User: The target is the archaeal transcription factor Pcc1: MGLSSEKEKLGIEFTFKLSLPSKRHAEIVYKAIKPETLTPPSYRSRASISMENTTITLKITATDFTSLRAAVNSFLKLLKVSKELIDNLKR

The starting nanobody, numbered sequentially like the target, is: QVQLVESGGGLVQAGGSLRLSCAASGSFGEGDLMGWYRQAPGKERELVAAIASPEVTGYADSVKGRFTISRDNAKNTVYLQMNSLKPEDTAVYYCNFDKWDPRGGSRHEENYWGKGTPVTVSS

All structures and outcomes here are computed, not measured, and real binding may differ.

The starting design has no reliable pose, so binder Gly31 in CDR1 has no assignable contacts. What does G31D do to binding?

Reply: It strengthens predicted binding, and this design becomes the incumbent. Asp31 rests against target Lys80 and forms a salt bridge with it. That attraction probably outweighs repulsion from nearby target Glu84.

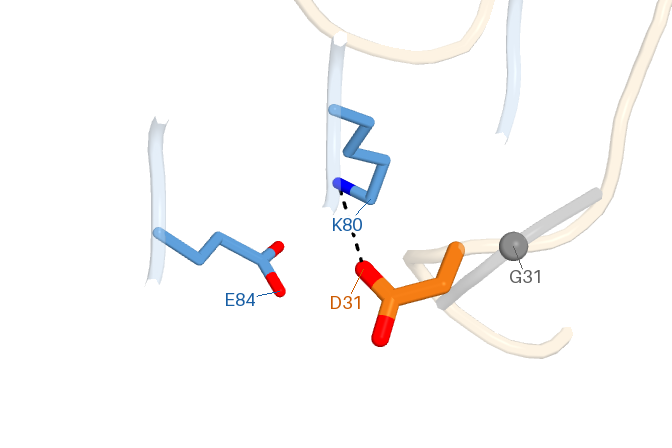
G31D beside target Lys80 and Glu84, with the old side chain gray, the new one orange and target residues blue. Only one of the repeated predictions is pictured each time, with dashes for its possible hydrogen bonds; the text goes by what most predictions agree on, which may be fewer bonds.

User: Binder Asp31 pairs with target Lys80. In CDR2, Gly58 grazes target Phe14, Thr15 and Phe16, and Tyr59 shares a backbone hydrogen bond with Thr15. Quick question: do D31Y, G58F and Y59T make the nanobody bind better?

Reply: No, it is predicted to bind far worse, and the incumbent stays. No dependable pose emerges. Tyrosine removes the charge at 31, and phenylalanine may crowd the target strand, but their effects cannot be separated.

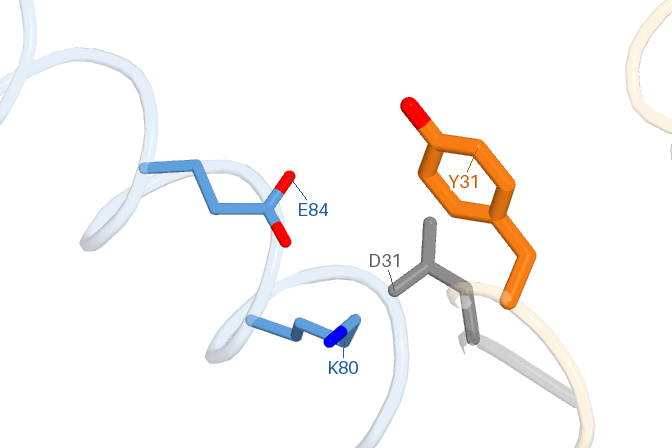
D31Y laid onto the incumbent's pose, near target Lys80 and Glu84.

User: Binder Glu55 in CDR2 brushes target Lys17, Leu18 and Lys83. In CDR3, Trp100 lies against target Asn73, while Pro102 has no steady partner. True or false: E55D, W100E and P102R strengthen binding.

Reply: False; modelled binding is essentially unchanged, so the edits are dropped. Asp55 forms a salt bridge with target Lys83 and Glu100 with target Lys77, while Arg102 stays free. Binder Asp61 gains a hydrogen bond to target Thr15. The new charge pairs may only repay the cost of shedding water and losing tryptophan's packing.

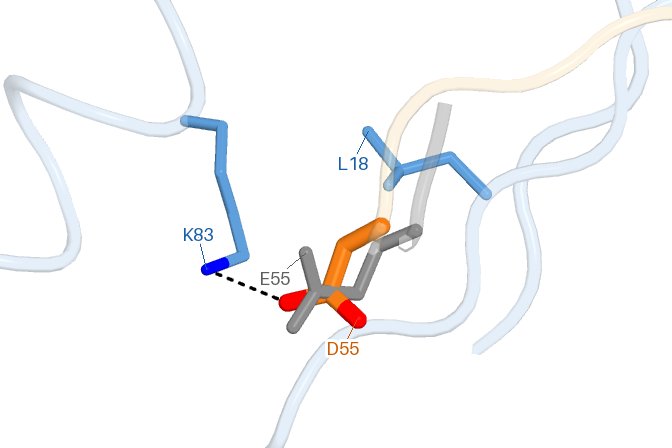
E55D with target Leu18 and Lys83.

User: Binder Leu33 in CDR1 sits against target helix residues Asn73, Leu76 and Lys77, Gly58 skims the target strand, and Pro102 is free. If you tried L33S, G58V and P102G, what would you anticipate?

Reply: A steep decline in predicted binding, so the incumbent holds. With no trustworthy pose, the cause is uncertain. Serine probably gives up hydrophobic packing, and valine may not fit where glycine does.

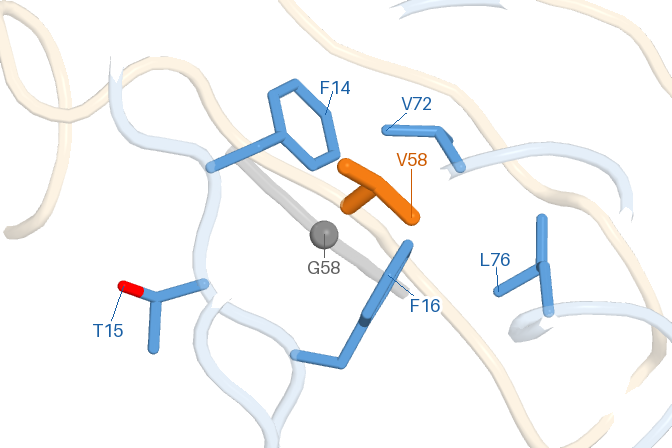
G58V laid onto the incumbent's pose, among target Phe14, Thr15, Phe16, Val72 and Leu76.

User: Binder Ala50 in CDR2 touches target Phe14, Trp100 meets target Asn73, and Asp101 has no lasting contact. Explain briefly how A50I, W100N and D101Q change binding.

Reply: They erode computed binding and are not kept. The model cannot place this design reliably, so contacts offer no explanation. One possibility is that isoleucine, which branches next to the backbone, fits poorly beside target Phe14.

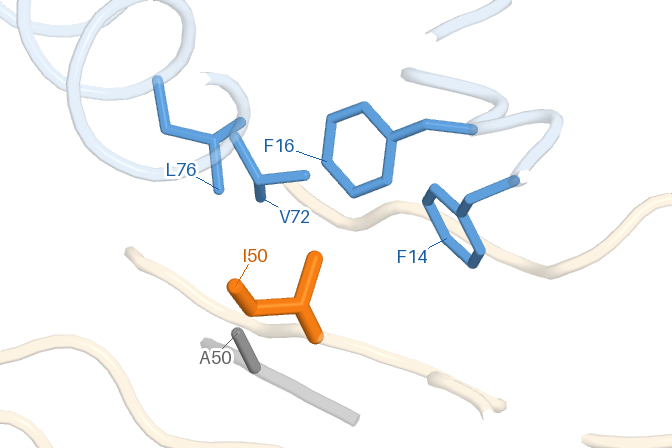
A50I with target Phe14, Phe16, Val72 and Leu76.

User: Binder Leu33, Ala52 and Val56 all touch target Leu76, with Leu33 also reaching target Asn73 and Lys77, and Ala52 target Lys80. Does the design with L33F, A52L and V56I lose affinity?

Reply: No, it gains a great deal of predicted affinity and becomes the incumbent. In a shifted pose, Phe33 nestles against target Phe16, Leu76 and Leu79. Leu52 meets target Leu79 and Lys83, and Ile56 reaches target Leu18, Lys83 and Ile86. Binder Ser53 now leans on target Lys83, and binder Glu55 adds packing and a backbone hydrogen bond with target Ser19. Together, the larger hydrophobic side chains probably fill the space between the target's strand and helix better.

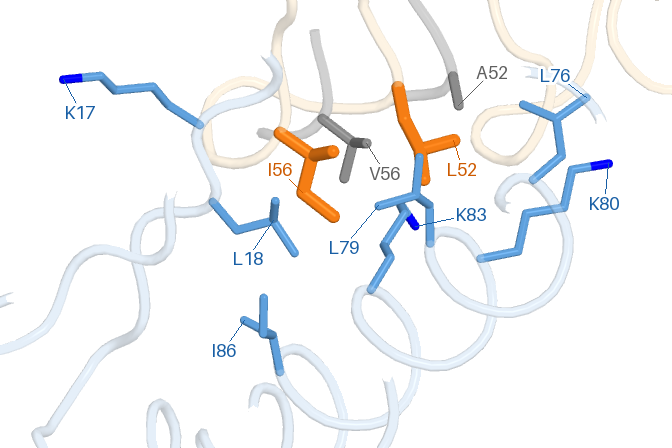
V56I and A52L with target residues including Leu18, Leu76, Leu79, Lys83 and Ile86.

User: Binder Asp31 now pairs with target Lys83 near Glu84, Ala50 touches target Phe14 and Phe16, and Asp101 brushes target Leu76 and Lys80. What do D31G, A50S and D101E do to binding?

Reply: They weaken predicted binding, so the incumbent remains. Gly31 only grazes target Lys80, Ser50 keeps just target Phe14, and Glu101 has no steady partner. Packing appears on target Arg69, Val72 and Lys77, but binder Ser53 leaves target Lys83 and binder Glu55 loses a salt bridge to target Lys90. Removing the charge at 31 and putting a hydroxyl beside aromatic rings are both plausible costs.

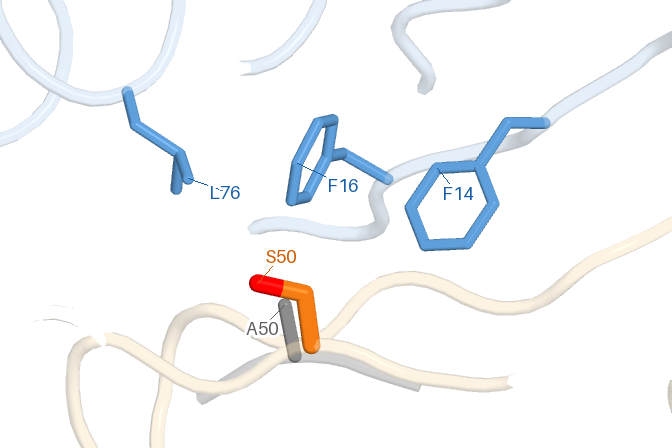
A50S with target Phe14, Phe16 and Leu76.

User: Binder Phe33 contacts target Phe16, Leu76 and Leu79, Ile56 contacts target Leu18, Lys83 and Ile86, and Thr57 pairs backbones with target Lys17. Quick question: do F33Y, I56R and T57I improve binding?

Reply: No, modelled binding is much worse, and the edits are discarded. There is no credible pose to inspect. Arginine would bring positive charge into a largely hydrophobic spot beside target Lys83, and tyrosine's hydroxyl may be costly to bury.

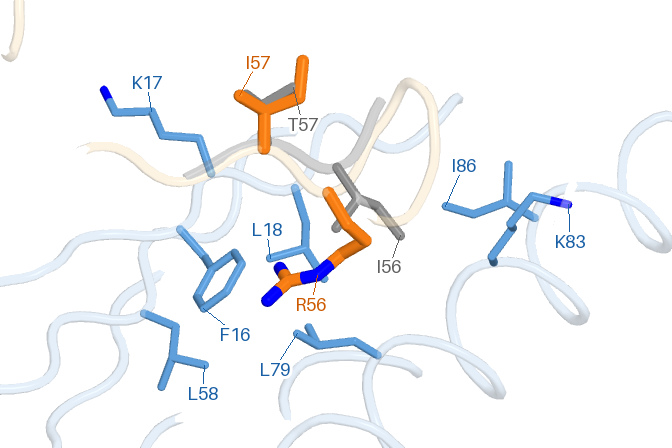
I56R and T57I laid onto the incumbent's pose, near target Lys17, Leu18, Lys83 and Ile86.

User: Binder Ile56 fills that same spot, Gly58 skims the target strand, and Asp101 brushes the target helix. True or false: I56E, G58N and D101N strengthen binding.

Reply: False; predicted binding gets far weaker, and the incumbent stands. Again no pose is reliable. Both charges at 56 appear in poor designs, which suggests a hydrophobic preference, although crowding at 58 could also explain this result.

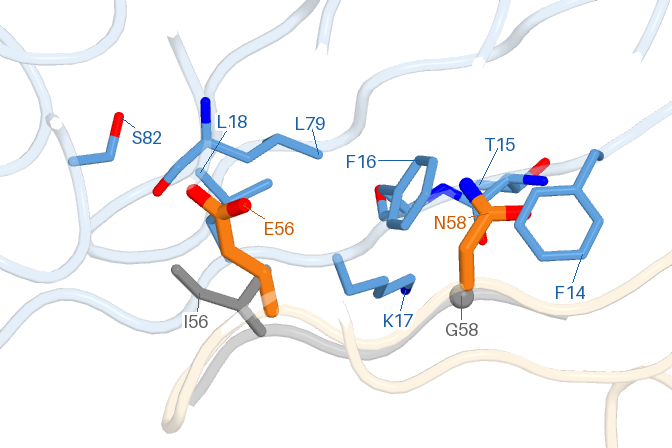
I56E and G58N laid onto the incumbent's pose, near target Phe14, Phe16, Leu18 and Leu79.

User: Binder Trp100 now rests on target Val72 and Leu76. If you tried W100Y alone, what would you anticipate?

Reply: Essentially no change in computed binding, so Trp100 stays. Tyr100 makes only glancing contact with target Lys80. Since the lost packing costs so little, tryptophan seems dispensable here.

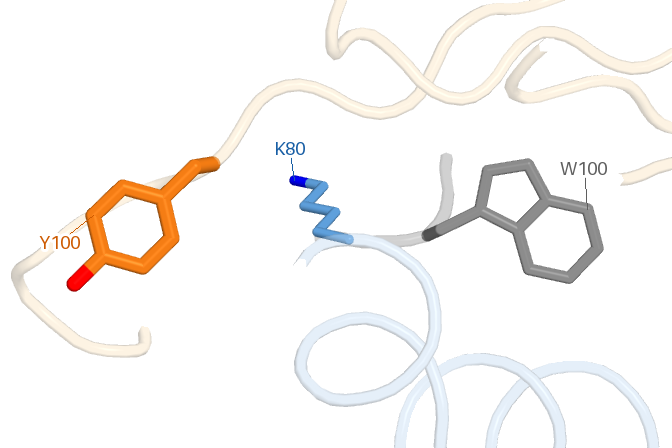
W100Y near target Lys80, with the old binder laid onto the new pose.

User: Binder Glu30 in CDR1 grazes target Lys83, Phe33 spans the target's strand and helix, and Leu52 meets target Leu79 and Lys83. Explain briefly how E30D, F33Y and L52S change binding.

Reply: They sharply erode predicted binding and are set aside. The pose moves, leaving Tyr33 with only target Leu76, while Asp30 and Ser52 merely brush the helix. Binder Ser53 and Glu55 lose their packing, and the salt bridge to target Lys90 goes. Added polarity at 33 and 52 likely undermines the hydrophobic core of the interface.

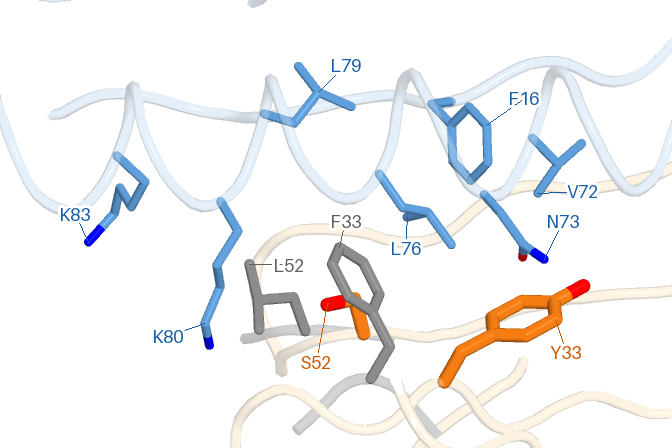
F33Y and L52S with target residues including Phe16, Leu76, Leu79 and Lys83.

User: Binder Ser53 in CDR2 leans on target Lys83. Does the S53W design lose affinity?

Reply: Yes, much of the predicted affinity is lost, so serine stays. Trp53 still touches target Lys83, and binder Ala60 gains contact with target Phe14. However, binder Glu55 loses its packing on target Ser19 and its salt bridge to target Lys90, and binder Ile56 parts from Lys83. This lone edit suggests that a bulky ring at 53 displaces its neighbours.

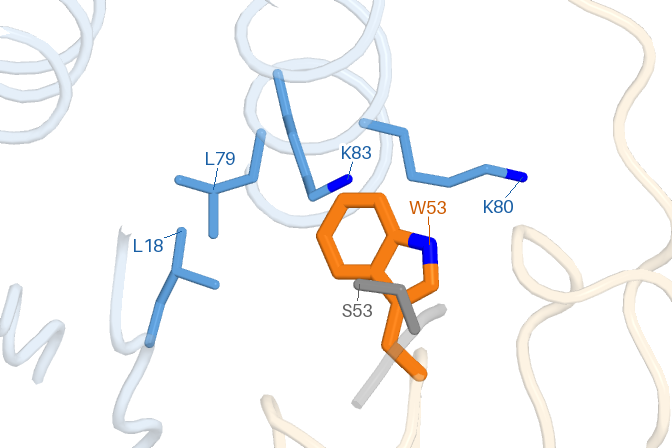
S53W with target Leu18, Leu79, Lys80 and Lys83.

User: Binder Phe33 touches target Phe16, Leu76 and Leu79, Ala50 meets target Phe14 and Phe16, and Thr57 bonds to the backbone of target Lys17. What do F33A, A50P and T57S do to binding?

Reply: They greatly weaken modelled binding, leaving the incumbent in place. The pose shifts: Ala33 has no steady contact, Ser57 lacks the backbone bond, and Pro50 keeps both phenylalanines. Binder Leu52 picks up target Leu76, but binder Ser53 and Glu55 lose contacts. Removing the ring at 33 probably leaves a gap, and proline may distort the binder's strand.

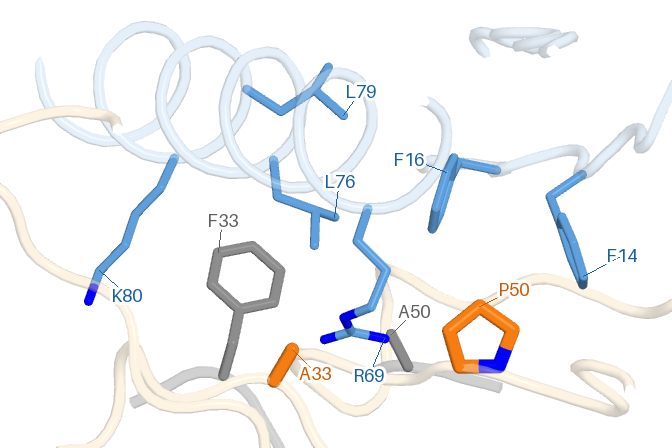
A50P and F33A with target residues including Phe14, Phe16, Leu76 and Leu79.

User: Binder Thr57 and Tyr59 pair backbones with target Lys17 and Thr15, respectively, while binder Pro102 remains free. Quick question: do T57P, Y59H and P102I make it bind better?

Reply: No, it is expected to bind far worse, and nothing carries forward. His59 bonds to the backbone of target Glu13, Pro57 only grazes target Glu13 and Phe14, and Ile102 is free. In this shifted pose, binder Leu52 and Ile56 reach target Phe16 and binder Asp98 pairs with target Arg69, but binder Glu55 leaves target Ser19. Proline has no backbone NH to donate, which may be why the strand pairing slips.

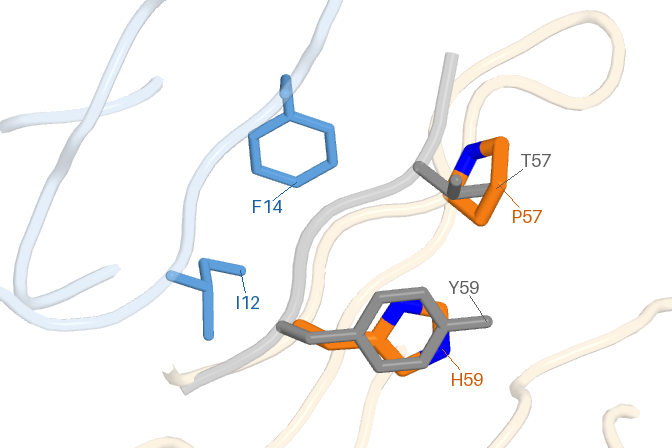
Y59H and T57P near target Ile12 and Phe14, with the old binder laid onto the new pose.

User: Binder Ala50 touches target Phe14 and Phe16, Tyr59 bonds to target Thr15, and Trp100 covers target Val72 and Leu76. True or false: A50L, Y59I and W100I strengthen binding.

Reply: True, predicted binding improves, and this design becomes the incumbent. Leu50 contacts both phenylalanines, Ile59 keeps the backbone bond, and Ile100 touches target Leu76. Binder Asp98 gains a salt bridge with target Arg69. Leucine may fill more space than alanine without the awkward branching of isoleucine at 50, but no single edit can take the credit.

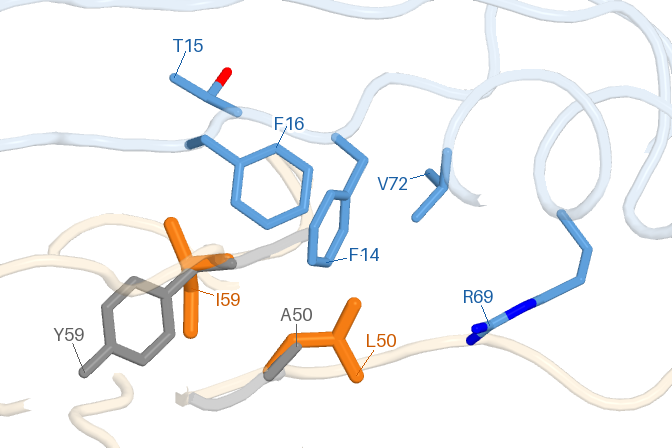
A50L and Y59I with target Phe14, Thr15, Phe16, Arg69 and Val72.

User: Binder Asp32 in CDR1 forms a salt bridge with target Lys80. If you tried D32N, what would you anticipate?

Reply: Essentially no change in predicted binding, so Asp32 is retained. Asn32 has no steady contact, and binder Glu30 comes near the like-charged target Asp87. The salt bridge apparently adds little, perhaps because water competes for both partners.

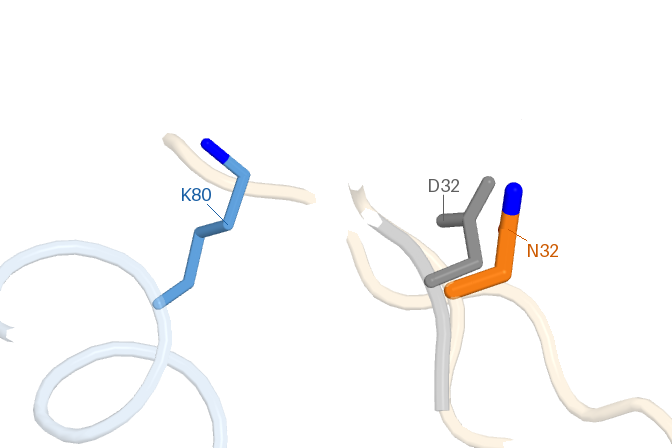
D32N with target Lys80.

User: Binder Leu50 lies against target Phe14 and Phe16, Ile56 against target Leu18 and Lys83, and Thr57 pairs with target Lys17. Explain briefly how L50Y, I56H and T57Q change binding.

Reply: They severely erode computed binding, and the incumbent stays. No convincing pose remains to show why. Tyrosine may overfill position 50, histidine may be too polar at 56, and glutamine favors a strand less than threonine does.

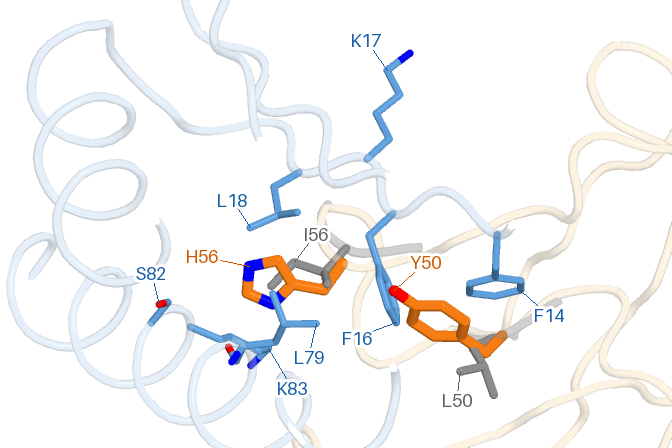
I56H and L50Y laid onto the incumbent's pose, near target Phe14, Phe16, Leu18 and Lys83.

User: Which design is best overall?

Reply: The incumbent, carrying G31D, L33F, A50L, A52L, V56I, Y59I and W100I, is predicted to bind far better than the start, with a confidently modelled interface.

Its sequence is: QVQLVESGGGLVQAGGSLRLSCAASGSFGEDDFMGWYRQAPGKERELVALILSPEITGIADSVKGRFTISRDNAKNTVYLQMNSLKPEDTAVYYCNFDKIDPRGGSRHEENYWGKGTPVTVSS

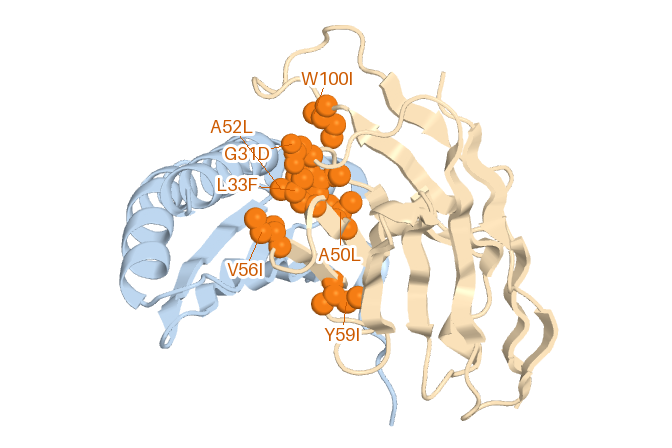
The whole final complex, with the target pale blue, the binder pale orange and side chains that differ from the start as orange spheres.

User: What does this target want from a binder?

Reply: The predictions favor hydrophobic side chains between the target's strand and helix: binder Phe33 against target Phe16, Leu76 and Leu79, Leu50 against target Phe14 and Phe16, Leu52 along target Lys80 and Lys83, and Ile56 beside target Leu18. They also favor strand pairing, with the backbones of binder positions 55, 57, 59 and 61 bonded to target Ser19, Lys17, Thr15 and Glu13.

At the rim, aspartate at binder 31 suits the target's lysines, while the charge at 32 seems optional and position 100 accepts varied side chains. Binder framework residues Tyr37, Glu44 and Arg45 surround target Phe65, though no edit tests their importance.

The predictions disfavor bulk at binder 53. Less certainly, because those edits come in groups, they also disfavor small or polar residues at 33 and 52, charge at 56, proline at 57, and replacing Gly58.